User: The target is an HMA (heavy-metal-associated) domain-containing protein from Pseudomonadota, and the binder is an 81-residue minibinder.

Target sequence: MYEFSIQNMTCGHCAGTVEKAIKATDPTALAKVDLPTRTAKVETTVDPATIAAAIENAGYPNSFKSL

Starting binder: SKLERIARRIKELRPKVPKEFLGPFNDALELVEEGAPDEEIEEALNGFERIVREEANSSSDDAASLREIAERISEILDELR

The two are predicted to dock like this:
């Protein structure tokens, strides 16, 4: 499981965009986005760097760590 | 229409928007272009204005440009309300 810290994710639609980017990368991923802390917890078998790139391509600078 | 005019005003700001803010900027523009409910548009624009003003207040070299962007967004929010 990984936690992504997502910059400038300010609204529900923004969180939806991030969630869609994660699911497009790994349709089997389980993602829980927490808007107040601007984080996403993702269970995935895909390399988290690939997910980070997808979120970045959606317009959201981000970083991640293993939990 | 009102939303078409608002979308045009938002699009005019894009060249001035720093790269790190393009996500929330494009998301707000998308909501306007799709004709989303006013409250969803307002939430997105309020969020965008807030992060832009925060950056301007952090002693950015671009503070004046960022405040101008925030002011244009504030005017759009008044039009929406």

Where do they meet?

Advisor: The site centres on the target's loop residues Asn8, Thr10 and Cys11, the following helix with His13, Cys14 and Thr17, and a second loop with Gly59, Tyr60 and Pro61. All structures and binding outcomes here are computed, not measured.

User: The first round is Asp27His/Glu54Asn. How does it compare with the start?

Advisor: Binder Asp27, in helix 2, lies against target His13, Cys14 and Thr17 and hydrogen-bonds to Thr17 and Tyr60. Binder Glu54, in helix 3, has no lasting target contact. The variant is a poorer predicted binder, so the start remains the running best. It has no reliable placement on the target, and this round cannot separate the two replacements.

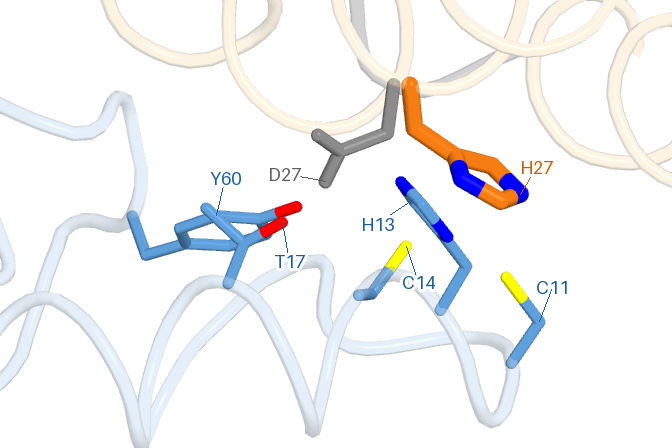
Asp27His is shown near target His13, Cys14 and Thr17, with the old side chain gray, the new one orange and target residues blue. Only one of the repeated predictions is pictured each time, with dashes for its possible hydrogen bonds; only those that persist from model to model count as bonds in the text.

User: What about Asp27His alone?

Advisor: This removes the same aspartate, hydrogen-bonded to target Thr17 and Tyr60. It is disfavored by the calculation, again with an uncertain pose. Histidine is thus enough to cause a setback, perhaps because its ring fits poorly here.

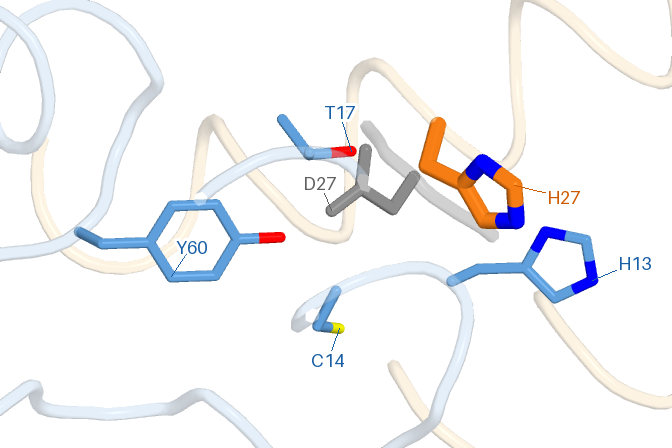
Asp27His is shown with target His13, Cys14, Thr17 and Tyr60.

User: And Phe21Gln/Asp27Asn?

Advisor: Binder Phe21, in the loop before helix 2, rests on target Asn8, while the aspartate faces the target helix. The pair is predicted to bind more weakly. No dependable pose emerges, and either the lost aromatic ring or the swap of carboxylate for amide could be responsible.

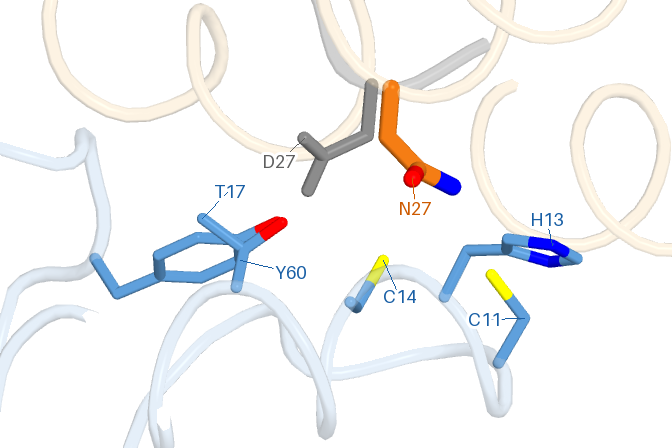
Asp27Asn appears beside target His13, Cys14, Thr17 and Tyr60.

User: What does Pro24Asn/Asp27Val do?

Advisor: Binder Pro24, in helix 2, touches target Asn8 and Tyr60, a turn away from the aspartate and its bonds to target Thr17 and Tyr60. This variant is predicted to bind far more tightly and becomes the running best.

Binder Asn24 hydrogen-bonds to target Thr10 and the backbone of Asn8, and binder Val27 sits against target His13 and Cys14. The hydrogen bond to target His13 passes from binder Glu30 to Glu40. An amide may suit the polar loop, and valine may avoid the cost of burying a charge, but neither can be credited alone.

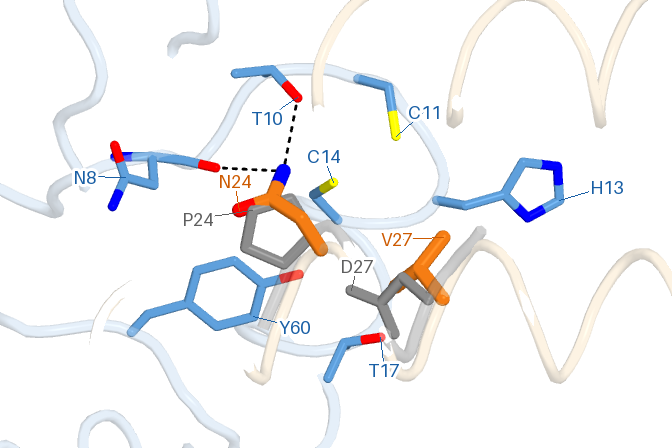
Pro24Asn/Asp27Val is shown with target Asn8, Thr10, His13 and Cys14.

User: How does Gly23Lys/Val27Tyr fare?

Advisor: Binder Gly23, in helix 2, hydrogen-bonds through its backbone to target Tyr60 and the backbone of Gly59. The valine touches target His13 and Cys14. The combination is predicted to be very damaging and yields no trustworthy pose. Either large side chain might hold the helix off the target.

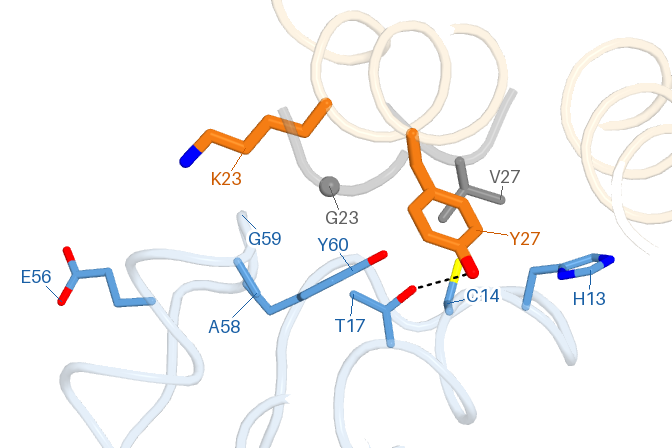
Gly23Lys/Val27Tyr is drawn with target His13, Cys14, Gly59 and Tyr60.

User: And Gly23Tyr by itself?

Advisor: Only the glycine bonded to target Gly59 and Tyr60 changes. The result is a much poorer predicted binder that cannot be placed with confidence. Such a close backbone approach probably leaves no room for a ring.

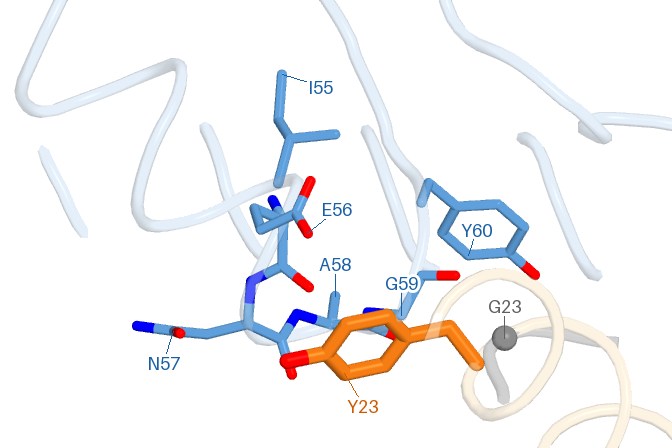
Gly23Tyr is laid onto the earlier design's pose beside target Ala58, Gly59 and Tyr60.

User: What happens with Asn24Phe/Gly47Val?

Advisor: Binder Asn24 hydrogen-bonds to target Asn8 and Thr10, and binder Gly47, in helix 3, just grazes that threonine. The calculation strongly disfavors the pair and leaves the pose unresolved. Phenylalanine cannot make the amide's hydrogen bonds, and either replacement could crowd the target loop.

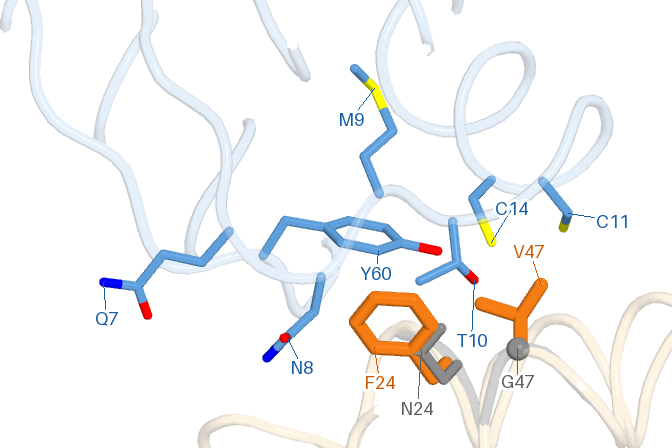
Asn24Phe/Gly47Val is laid onto the earlier design's pose near target Asn8, Thr10 and Cys11.

User: What about Val27Ile?

Advisor: Binder Val27 contacts target His13 and Cys14. With isoleucine, the design is predicted to bind more weakly. The new side chain still meets target His13 but no longer Cys14, suggesting that the extra carbon is hard to accommodate.

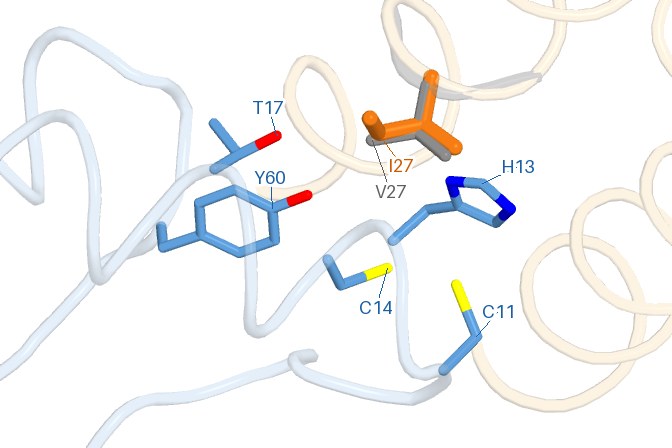
Val27Ile is shown among target His13, Cys14, Thr17 and Tyr60.

User: How does Gly47Asn turn out?

Advisor: The binder's glycine makes only glancing contact with target Thr10. Asparagine there is predicted to be highly damaging, with no credible pose. The absence of a side chain may be what lets helix 3 approach the target loop.

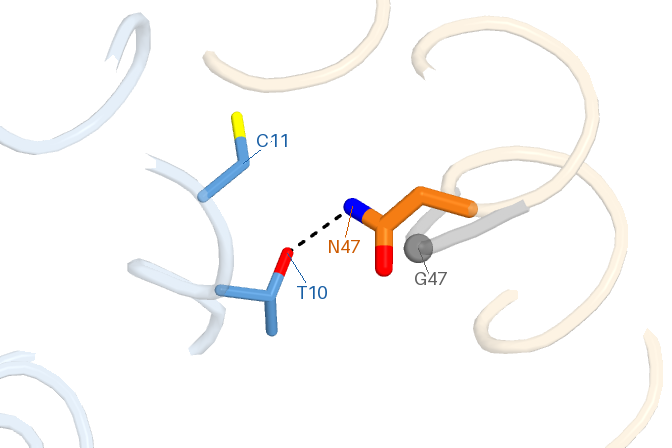
Gly47Asn appears next to target Thr10 and Cys11.

User: And Val27Ala?

Advisor: This again replaces the valine lying against target His13 and Cys14. The variant is a far better predicted binder and becomes the running best. Binder Ala27 touches target His13, whose hydrogen bond returns from binder Glu40 to Glu30. Binder Glu43 also gains a hydrogen bond to the backbone of target Gly12. A smaller side chain plausibly lets the surfaces settle together so that neighbouring residues can engage.

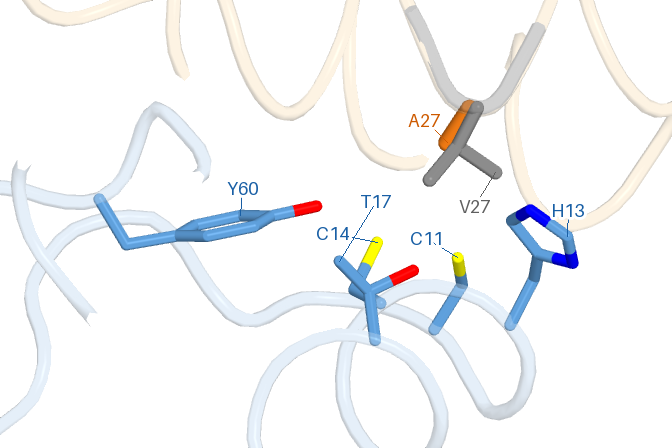
Val27Ala is shown with target Cys11, His13, Cys14 and Thr17.

User: What comes of Lys19His/Phe21Val?

Advisor: In the binder's loop, Lys19 brushes target Glu56 and Gly59, and the phenylalanine rests on target Asn8. Predicted binding is much weaker. Binder His19 gains a hydrogen bond to target Glu56, but the valine hardly reaches target Asn8, and binder Glu43 loses its bond to target Gly12. Lost aromatic packing may outweigh the new bond, though neither replacement is tested alone.

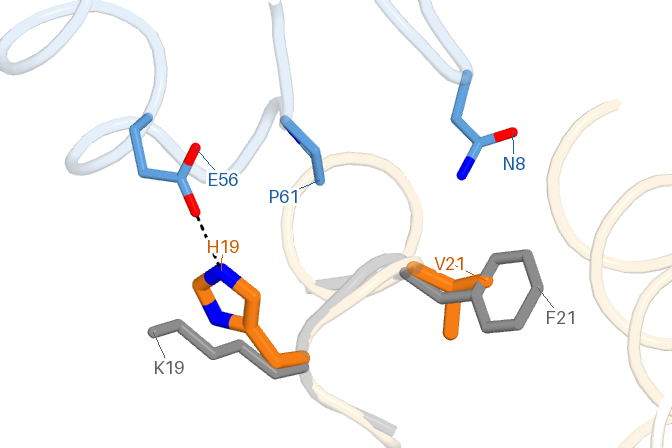
Lys19His/Phe21Val is drawn with target Asn8, Glu56 and Pro61.

User: How about Leu22Met/Ile51Val?

Advisor: Binder Leu22, in helix 2, skims target Gly59, while binder Ile51, in helix 3, lies against target Asn8 and Thr10. The pair is favored by the calculation and joins the running best. The methionine still only skims target Gly59, and the valine keeps just the contact with target Asn8. These contacts do not explain the gain or show which replacement supplies it.

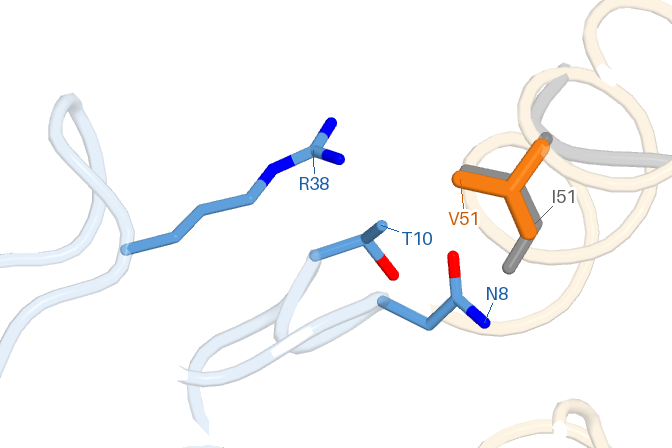
Ile51Val is shown near target Asn8, Thr10 and Arg38.

User: What does Glu30Asp/Gly47Ala do?

Advisor: Binder Glu30, in helix 2, hydrogen-bonds to target His13, and the glycine lightly touches target Thr10. This design is a much poorer predicted binder. The shorter aspartate scarcely reaches target His13, the alanine presses on target Thr10, and binder Val51 loses contact with target Asn8. Lost reach, added crowding or both may be the cause.

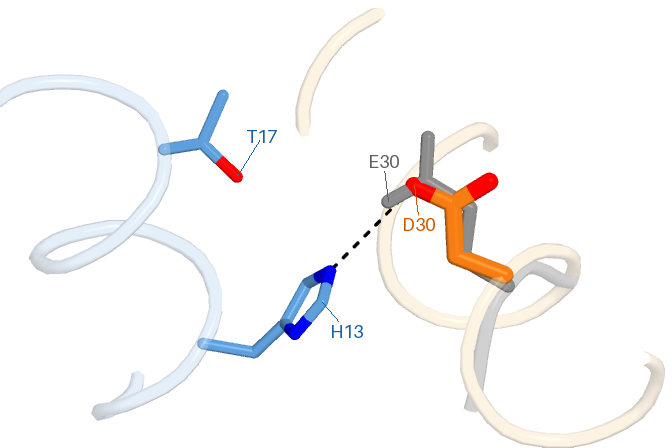
Glu30Asp appears with target His13 and Thr17.

User: And Glu20Ile/Leu31Ile?

Advisor: Binder Glu20, in the loop, hydrogen-bonds through its backbone to target Asn8 and leans on Pro61. Binder Leu31, in helix 2, meets target His13. The calculation disfavors this pair. Both isoleucines retain those contacts, so the reason is unclear.

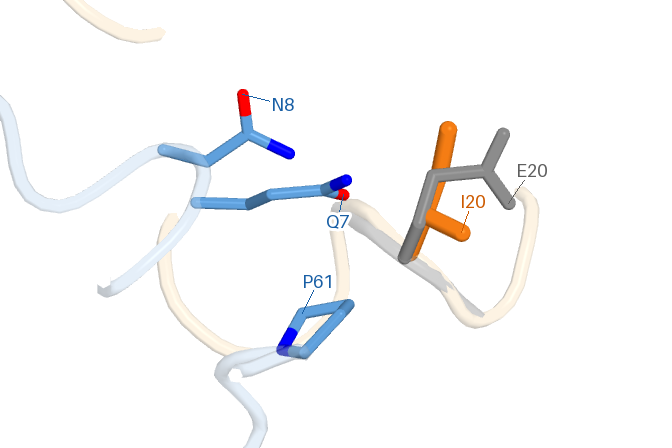
Glu20Ile is shown beside target Gln7, Asn8 and Pro61.

User: What about Glu20Gln?

Advisor: The same glutamate, touching target Asn8 and Pro61, becomes a neutral amide. The replacement is predicted to be tolerated, with about the same binding, and is not carried forward. Contact with target Pro61 goes, but the backbone bond to Asn8 stays, suggesting that neither the charge nor the proline contact is essential.

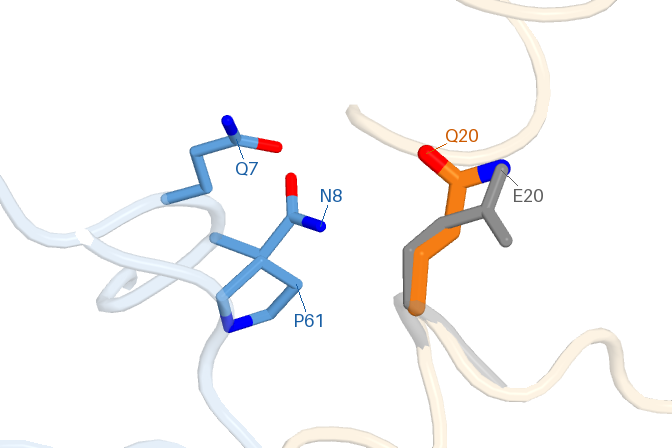
Glu20Gln is drawn with target Gln7, Asn8 and Pro61.

User: How does Asn24Met/Asn26Glu fare?

Advisor: Binder Asn24 bonds to target Asn8 and Thr10, while binder Asn26, also in helix 2, grazes target Ala58. The variant is predicted to bind far more weakly. The methionine rests on target Asn8 without the hydrogen bonds, the glutamate finds no steady partner, and binder Val51 loses its contact with target Asn8. The missing hydrogen bonds are a likely cause, though the glutamate may contribute.

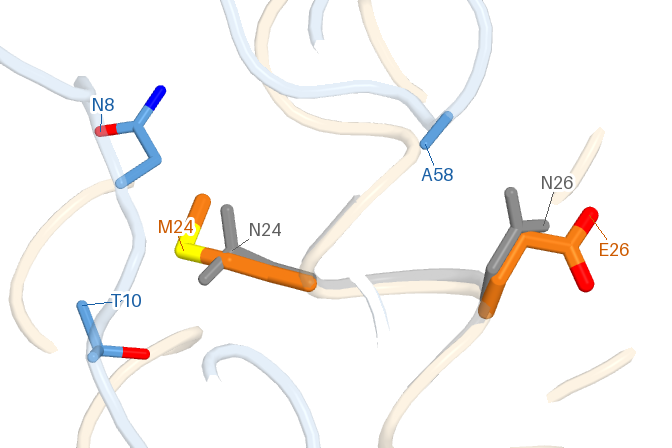
Asn24Met/Asn26Glu is shown with target Asn8, Thr10 and Ala58.

User: And Glu20Asn/Ala27His?

Advisor: The binder's glutamate contacts target Asn8 and Pro61, and its alanine touches target His13. The pair is strongly disfavored by the calculation and has no reliable pose. Histidine is the likelier cause, given its earlier result alone, but the asparagine cannot be ruled out.

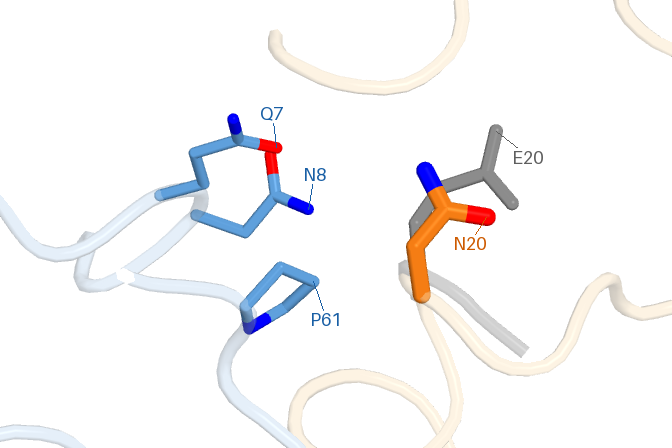
Glu20Asn appears near target Gln7, Asn8 and Pro61.

User: Which design is best overall?

Advisor: The one carrying Leu22Met/Pro24Asn/Asp27Ala/Ile51Val is a far better predicted binder than the start, with a confidently modelled interface.

Final sequence: SKLERIARRIKELRPKVPKEFMGNFNAALELVEEGAPDEEIEEALNGFERVVREEANSSSDDAASLREIAERISEILDELR

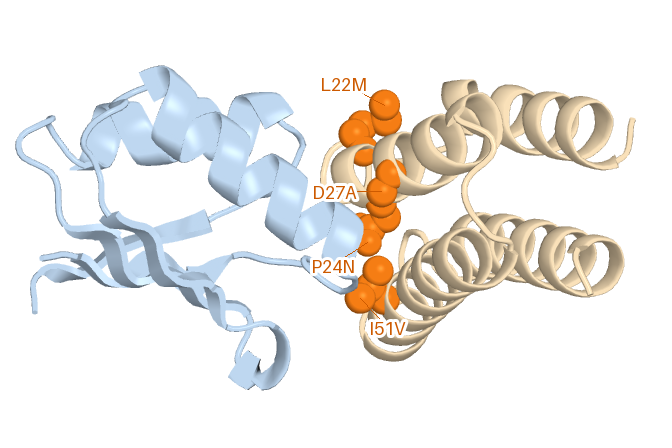
The whole final complex is shown with the target pale blue, the binder pale orange and side chains that differ from the start as orange spheres.

User: What does this target want from a binder?

Advisor: The predictions favor a close fit, with small residues at the centre. Alanine does best among the residues tried at binder position 27, against target His13. Glycine is favored at binder position 47, facing target Thr10, and at position 23, whose backbone bonds to target Gly59 and Tyr60.

Around these, the favored design meets target Asn8 and Thr10 with hydrogen bonds from binder Asn24, and flanks target Asn8 with the binder's nonpolar Phe21 and Val51. Binder Glu30 and Leu31 engage target His13, while binder Glu43 reaches target Cys11 and Gly12. No round isolates the contributions of these surrounding residues. Binder position 20 bonds through its backbone and accepts glutamate or glutamine.

The predictions argue against bulk at binder positions 23, 27 and 47 and, on the evidence of paired replacements, against a nonpolar residue at 24, losing the ring at 21 or shortening the acid at 30.